# Shaping a minibinder against an ENTH domain-containing protein

A tryptophan stands out from a helix of the target, an ENTH domain-containing protein from Euteleostomi. Cysteines, histidines and an arginine follow it along the helix, and a neighbouring helix and loop complete the site.

Target sequence: MRGDWGGAGARPISPPLTSLLQTVSINKAINAQEVAVKEKHARTCILGTHHEKGAQTFWSVVNRLPLSGNAVLCWKFCHVFHKLLRDGHSNVLKDSVRYKNELSDMSRMWFSA

Starting binder: MELAIILLLLKILAGILGGKNKEAVEKFAKEVEEAIKKAEENGEEPTEENYPELIKKFDKLYDDISKPPQ

A model of the two together, with the target as the first chain:
Amino acid sequence: MRGDWGGAGARPISPPLTSLLQTVSINKAINAQEVAVKEKHARTCILGTHHEKGAQTFWSVVNRLPLSGNAVLCWKFCHVFHKLLRDGHSNVLKDSVRYKNELSDMSRMWFSA
Amino acid sequence: MELAIILLLLKILAGILGGKNKEAVEKFAKEVEEAIKKAEENGEEPTEENYPELIKKFDKLYDDISKPPQ
């Protein structure tokens, strides 16, 4: 078996298309550009939580972002997370509980600094 | 949506916002913190269904702070 990601000629998409689309939308919604989060990217993030029935992809992407080091990035994270909690799948809350310590660390970093 | 998560979000926002928005977020965060304490004392869950007025205030406050920080 070869170590490449397909066979000769064509490469089928093995992972769910919604996981790939959700990752792209999260990165487009949460970035360091000094502009408001675009609604279309936030809406796609919301839809992705309904497809995944949770927020595992959202947190996977967010955990790699330097949120404590960039106020614009952190503000966009808060905006998208708020929309996921309001309009996303109900499991978004459950999937987020284990990240309460990360949220608490962010609050201490920004509030105390 | 649980009030504990809302409180954490408000604390983060208070840290990155300035001026009048920071003051408004800080004041509201104290309201949420007090509501959580009351819910715990009464054995109630601090949920959206139990505190609809706070959720309305949160949504309204969020509209006011939707712009990126400077």

All structures and effects here come from computational prediction and may not reflect real binding.

The 70-residue binder lays its first helix across the target's Cys78, Phe81 and Leu103, while its third helix runs past the target's Trp75, His79 and His82. Residues numbered above 70 belong to the target, and lower numbers to the binder unless stated otherwise. Each mutant is compared with the parent, the best design so far.

## 1. Y62M and D63K

With Y62M and D63K, predicted binding moves sharply upward. In the third helix, Tyr62 hydrogen-bonds to His79 and the nearby target backbone. Met62 instead packs against His79 and His82, and the backbone of Ile65 gains a hydrogen bond to His79. Flexible methionine may let the helix settle better. Position 63 has no steady contact either way, though its charge reversal could contribute. This mutant becomes the parent.

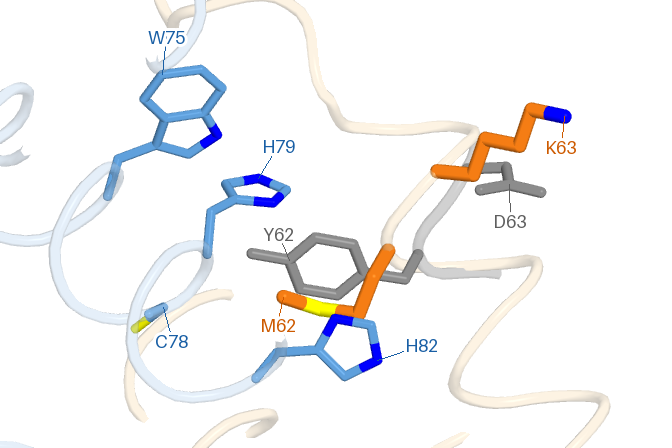
Y62M and D63K near the target's Trp75, Cys78, His79 and His82, with old side chains gray, new ones orange and target residues blue. Throughout, dashed lines are the polar contacts of just the one model drawn; the text counts only contacts that most of the models share.

## 2. L9I and I65V

Per the model, L9I with I65V moves binding neither up nor down. Ile9, in the first helix, covers Cys78 and Phe81 as leucine does. Val65 keeps the hydrogen bonds to Trp75 and His79, which use its backbone. Both conservative swaps seem tolerated, but the parent stays.

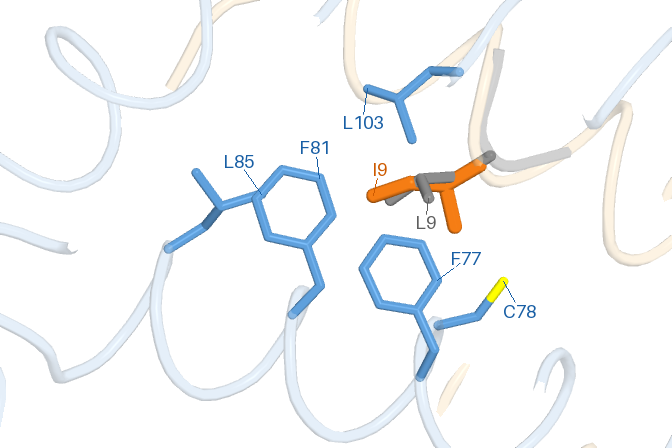
L9I beside the target's Cys78 and Phe81.

## 3. M1F and E48S

The mutations are M1F and E48S, and the predicted hold on the target is looser. At the N-terminus, Phe1 keeps methionine's contacts with Leu85 and Arg86 and adds Leu93. In a loop, Ser48 loses glutamate's salt bridge to Arg86, a loss the extra packing may not repay. Neither mutation is kept.

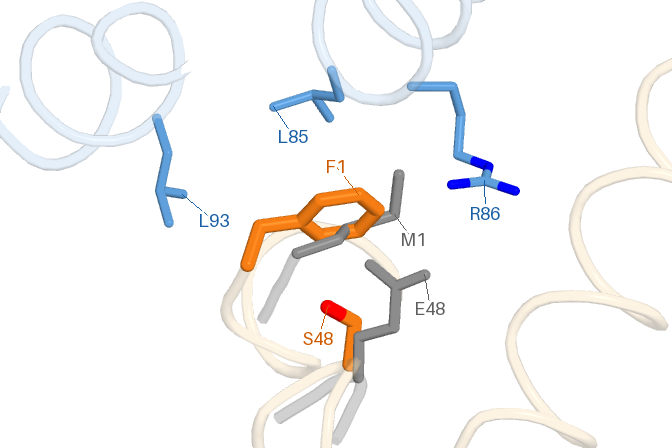
M1F and E48S with the target's Leu85, Arg86 and Leu93.

## 4. M62E, I65F and P68L

Under M62E, I65F and P68L, the interaction is predicted to be disfavoured. Glu62 trades histidine packing for a salt bridge to Lys83, but lies near the like charge of the target's Glu39. Phe65 packs broadly yet loses the backbone hydrogen bonds, while Leu68 keeps proline's contacts. The Glu48–Arg86 bridge also disappears. Lost polar contacts plausibly outweigh the gains, and the parent stands.

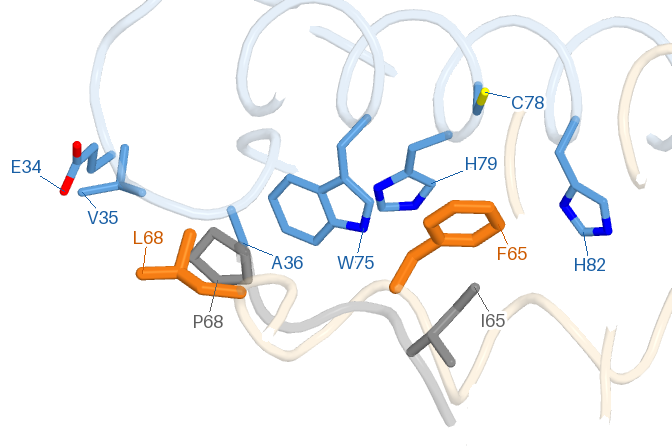
P68L and I65F near the target's Glu34, Val35, Trp75 and His79.

## 5. I12P, I16A and I65P

Swap in I12P, I16A and I65P and the model gives a far weaker binder. Pro12 keeps Met106 but loses Cys78 and Ser107. Ala16 leaves Trp75, though it touches Ala71 and Trp110, and Pro65 loses the backbone hydrogen bonds. Proline has no amide hydrogen and strains helices, so both contact helices probably suffer. The mutant is dropped.

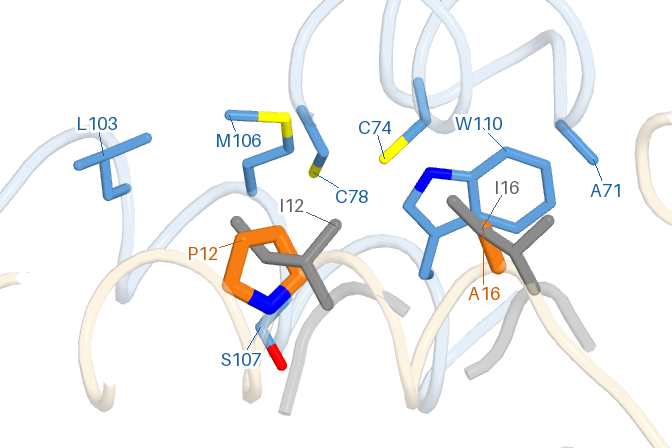
I12P and I16A near the target's Cys74, Cys78, Met106 and Trp110.

## 6. L9T and G15E

For L9T with G15E, predicted binding falls steeply. Smaller, more polar Thr9 keeps Cys78 but loses Phe81. Where Gly15 only grazes Phe111, Glu15 packs against Trp110, putting a charge by an aromatic surface. Either could be costly, and neither is kept.

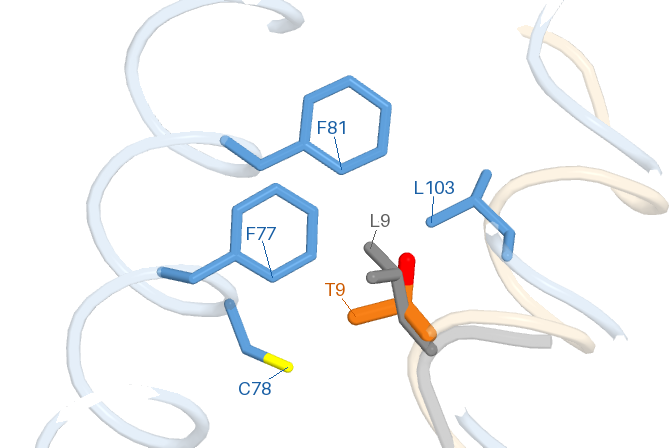
L9T beside the target's Cys78 and Phe81.

## 7. L13S and G15A

Per the model, L13S and G15A take binding far downward. Leu13 packs on Cys78, which serine hardly reaches. Ala15 adds packing with Trp110 and Phe111, so the lost leucine is the likelier cause, although crowding at position 15 remains possible. The parent stays.

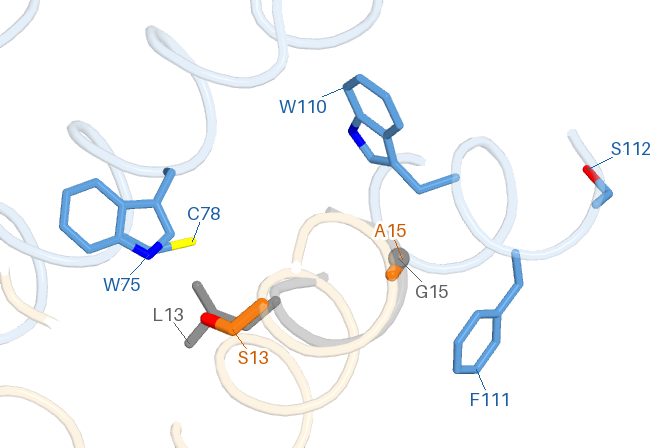
L13S and G15A with the target's Cys78, Trp110 and Phe111.

## 8. F58L, M62I and S66F

F58L, M62I and S66F leave the predicted hold much looser. Leu58 still meets His82, but Ile62 loses His79. Just past the third helix, Phe66 presses on Trp75, Cys78 and His79, replacing a serine that makes only glancing contact. The backbone hydrogen bonds of Ile65 vanish, perhaps displaced by this bulk. None is carried forward.

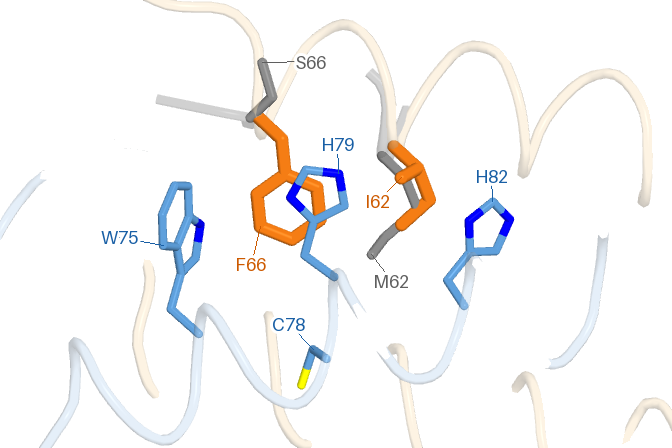
S66F and M62I against the target's Trp75, Cys78, His79 and His82.

## 9. D59E and S66L

With D59E and S66L, the interaction is expected to be strongly disfavoured. Glu59 preserves aspartate's hydrogen bond to His82 and salt bridge to Arg86. Leu66 packs on Trp75 and His79, while Met62 loses His79 and Ile65 again loses its backbone bonds. The repetition suggests that large hydrophobic residues fit poorly at 66. The parent is retained.

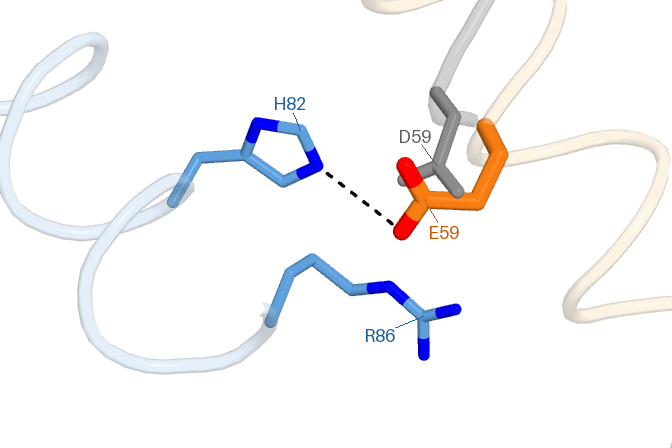
D59E with the target's His82 and Arg86.

## 10. E2D and M62Y

Introduce E2D and M62Y and the result is a much weaker predicted binder. Asp2 keeps the salt bridge to Lys100 and adds Leu93. Tyr62 regains hydrogen bonds to the target backbone, but the bond from Ile65 to His79 goes. This mirrors the first mutant and supports methionine at 62, without isolating it. Both mutations are discarded.

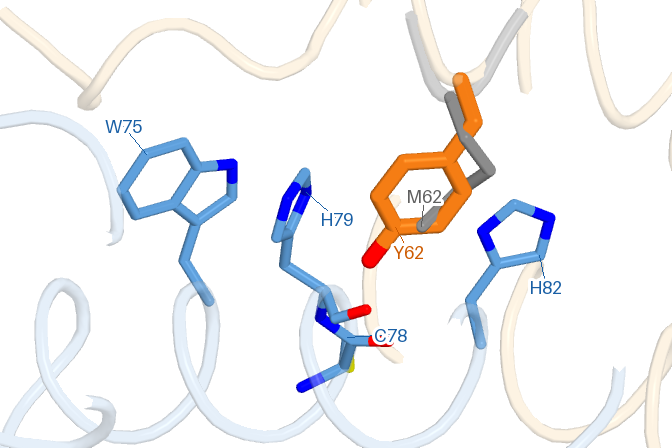
M62Y beside the target's Cys78, His79 and His82.

## 11. I12M and K67E

For I12M with K67E, the predicted direction is upward. Met12 keeps isoleucine's contacts with Cys78, Met106 and Ser107 and extends to Cys74, Phe77 and Leu103. Its long, unbranched chain appears to fill the groove between the target's helices. Nearby, Lys11 gains Phe111 and Leu13 gains Trp75. Position 67 only brushes Trp75 either way, though a charge effect is possible. This mutant is the new parent.

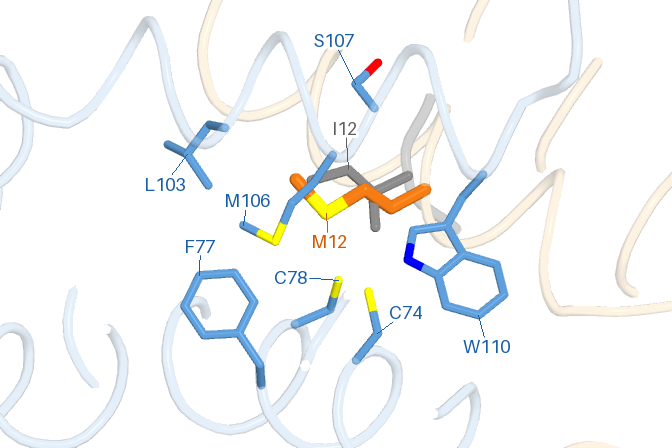
I12M among the target's Cys74, Phe77, Cys78, Leu103 and Met106.

## 12. I5A and E67Y

After I5A and E67Y, modelled binding drops sharply. Ala5 loses isoleucine's packing on Phe81, and Tyr67 shifts from skimming Trp75 to touching the target's Ala36. Leu8, Lys11 and Met12 each lose a contact, suggesting that the first helix sits less snugly. The parent stays.

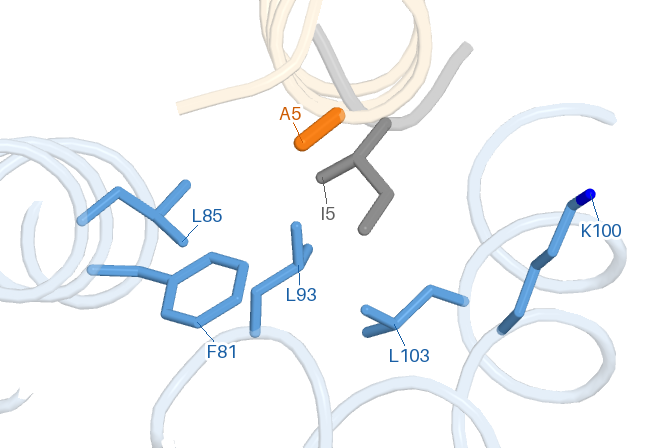
I5A near the target's Phe81, Leu85 and Leu93.

## 13. I16K and F58M

I16K with F58M greatly loosens the predicted hold. Lys16 hydrogen-bonds to the backbone of the target's Ser68, but loses Trp75 and brings charge into the nonpolar patch of Ala71, Cys74 and Trp110. Met58 still packs on His82. The lysine looks the more suspect, and neither is kept.

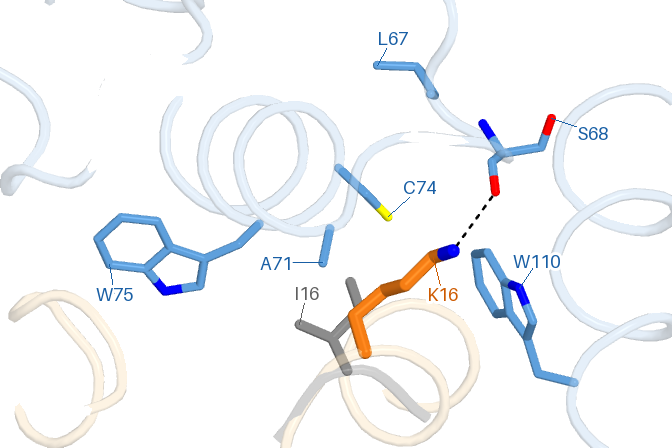
I16K with the target's Ser68, Ala71, Trp75 and Trp110.

## 14. I5V, L9M and K11Q

Under I5V, L9M and K11Q, the model disfavours the interaction. Val5 still meets Phe81, Met9 still meets Cys78 and Phe81, and Gln11 still meets Phe111. These unchanged contacts do not explain the decline. The parent stands.

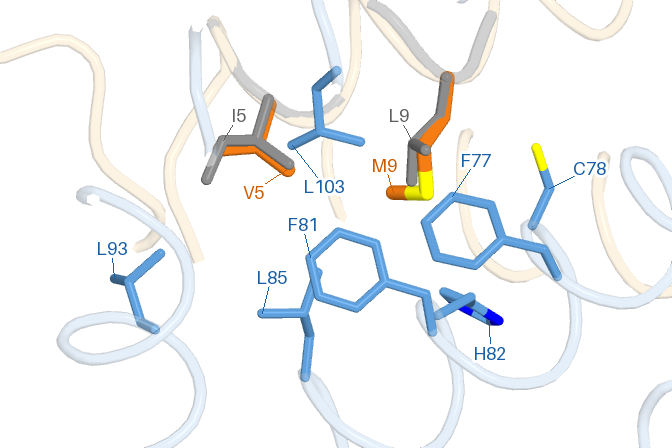
L9M and I5V around the target's Cys78 and Phe81.

## 15. L9P, E48D and E67K

Swap in L9P, E48D and E67K and the binder is predicted to be far weaker. Pro9 still touches Cys78 and Phe81, but neighbouring Leu8 loses Leu103, Ser104 and Ser107, consistent with a distorted helix. Shorter Asp48 loses the Arg86 bridge, and Lys67 has no lasting contact. The mutant is set aside.

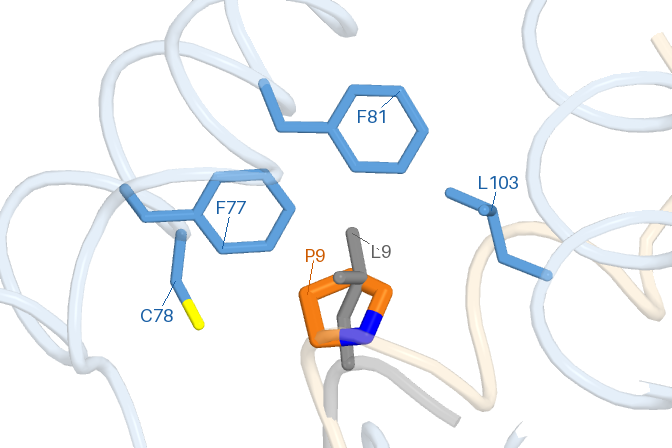
L9P beside the target's Cys78, Phe81 and Leu103.

## 16. M1E and S66Q

With M1E and S66Q, predicted binding heads steeply downward. Glu1 abandons Leu85 and Arg86 for Val97 and a salt bridge to Lys100, while Gln66 touches as lightly as serine. Met12, Leu13 and Met62 all lose packing, so the relocated terminus may unsettle the pose. The parent is unchanged.

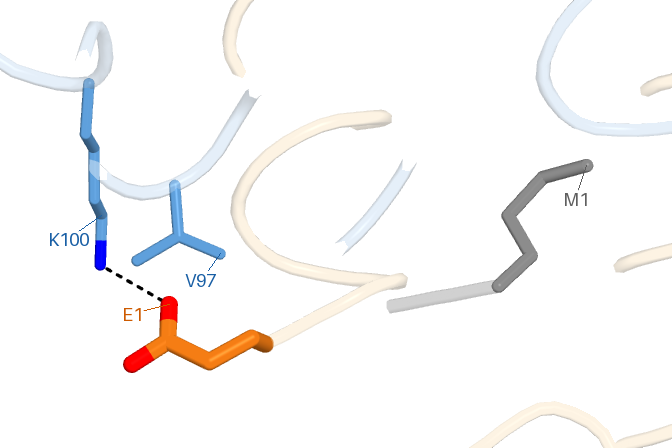
M1E with the target's Val97 and Lys100, the old binder laid onto the new pose.

## 17. I5L, K11Q and D59V

Per the model, I5L, K11Q and D59V lower binding greatly. Leu5 moves from Phe81 to Leu85 and Leu93, and Gln11 scarcely reaches Phe111. Val59 still touches Arg86 but can make neither the salt bridge nor the hydrogen bond to His82, probably a substantial cost. None is kept.

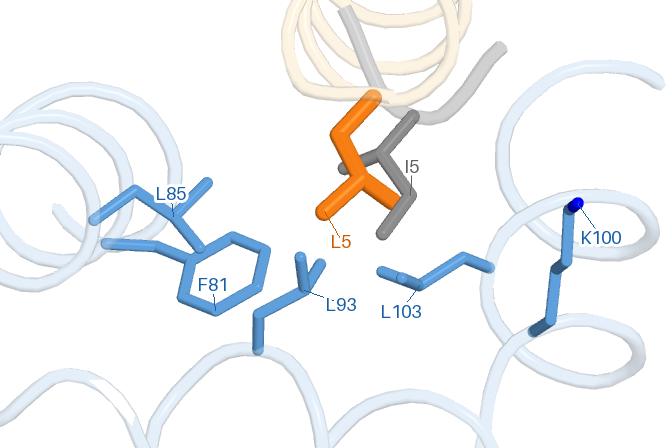
I5L near the target's Phe81, Leu85 and Leu93.

## 18. M12I, E48F and P68L

The mutations are M12I, E48F and P68L, and the predicted hold is far looser. Ile12 gives up Cys74 and Phe77, Phe48 exchanges the Arg86 salt bridge for packing, and Leu68 loses Trp75 while staying on the target's Glu34 and Val35. Each loss could contribute. The parent stays.

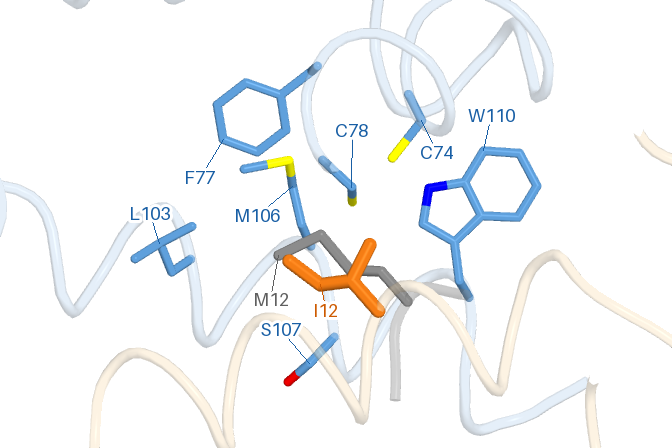
M12I among the target's Cys74, Phe77, Cys78 and Met106.

## 19. A4E, I55V and I65V

Under A4E, I55V and I65V, the interaction is predicted to be favoured. Ala4, in the first helix, only grazes Lys100, whereas Glu4 forms a salt bridge with it. Val55 remains at the fringe of Arg86, and Val65 keeps the backbone hydrogen bonds. The new bridge is the likeliest source of the gain, though it is not tested alone. All three are kept.

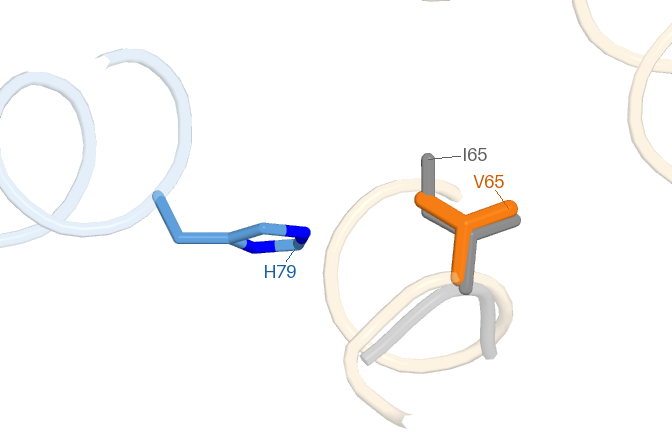
I65V beside the target's His79.

## What the target wants

This last mutant is the best overall, predicted to bind far better than the start. It carries A4E, I12M, I55V, Y62M, D63K, I65V and K67E.

Final binder: MELEIILLLLKMLAGILGGKNKEAVEKFAKEVEEAIKKAEENGEEPTEENYPELVKKFDKLMKDVSEPPQ

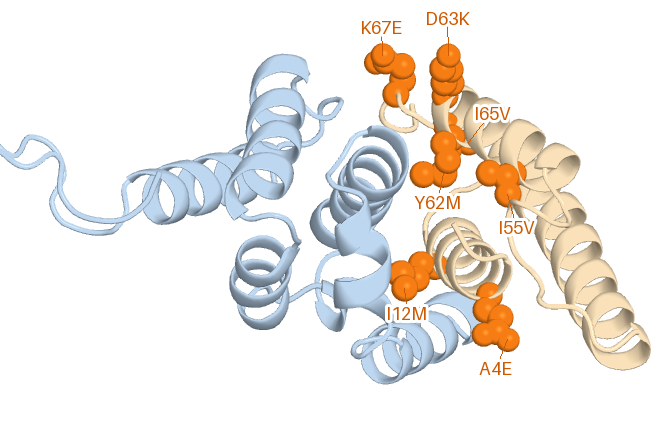
The final complex, with the target pale blue, the binder pale orange and side chains that differ from the start as orange spheres.

Because mutations always come in groups here, preferences at single positions are inferences. The predictions favor a hydrophobic face on the first helix: Ile5 and Leu9 on Phe81, Leu8 on Leu103, Leu13 and Ile16 by Trp75, and a long, flexible Met12 in the groove. Along the target's histidines they favor Phe58, Met62, and isoleucine or valine at 65 with its backbone hydrogen bonds intact. Met1 covers Leu85, and Pro68 rests on Trp75.

At the edges, the predictions favor acidic side chains, with Glu2 and Glu4 facing Lys100, and Glu48 and Asp59 facing Arg86. They disfavor proline within the helices, small or charged replacements on the hydrophobic face, large hydrophobic residues at 66, and added packing that costs the Arg86 salt bridges or the backbone hydrogen bonds to Trp75 and His79.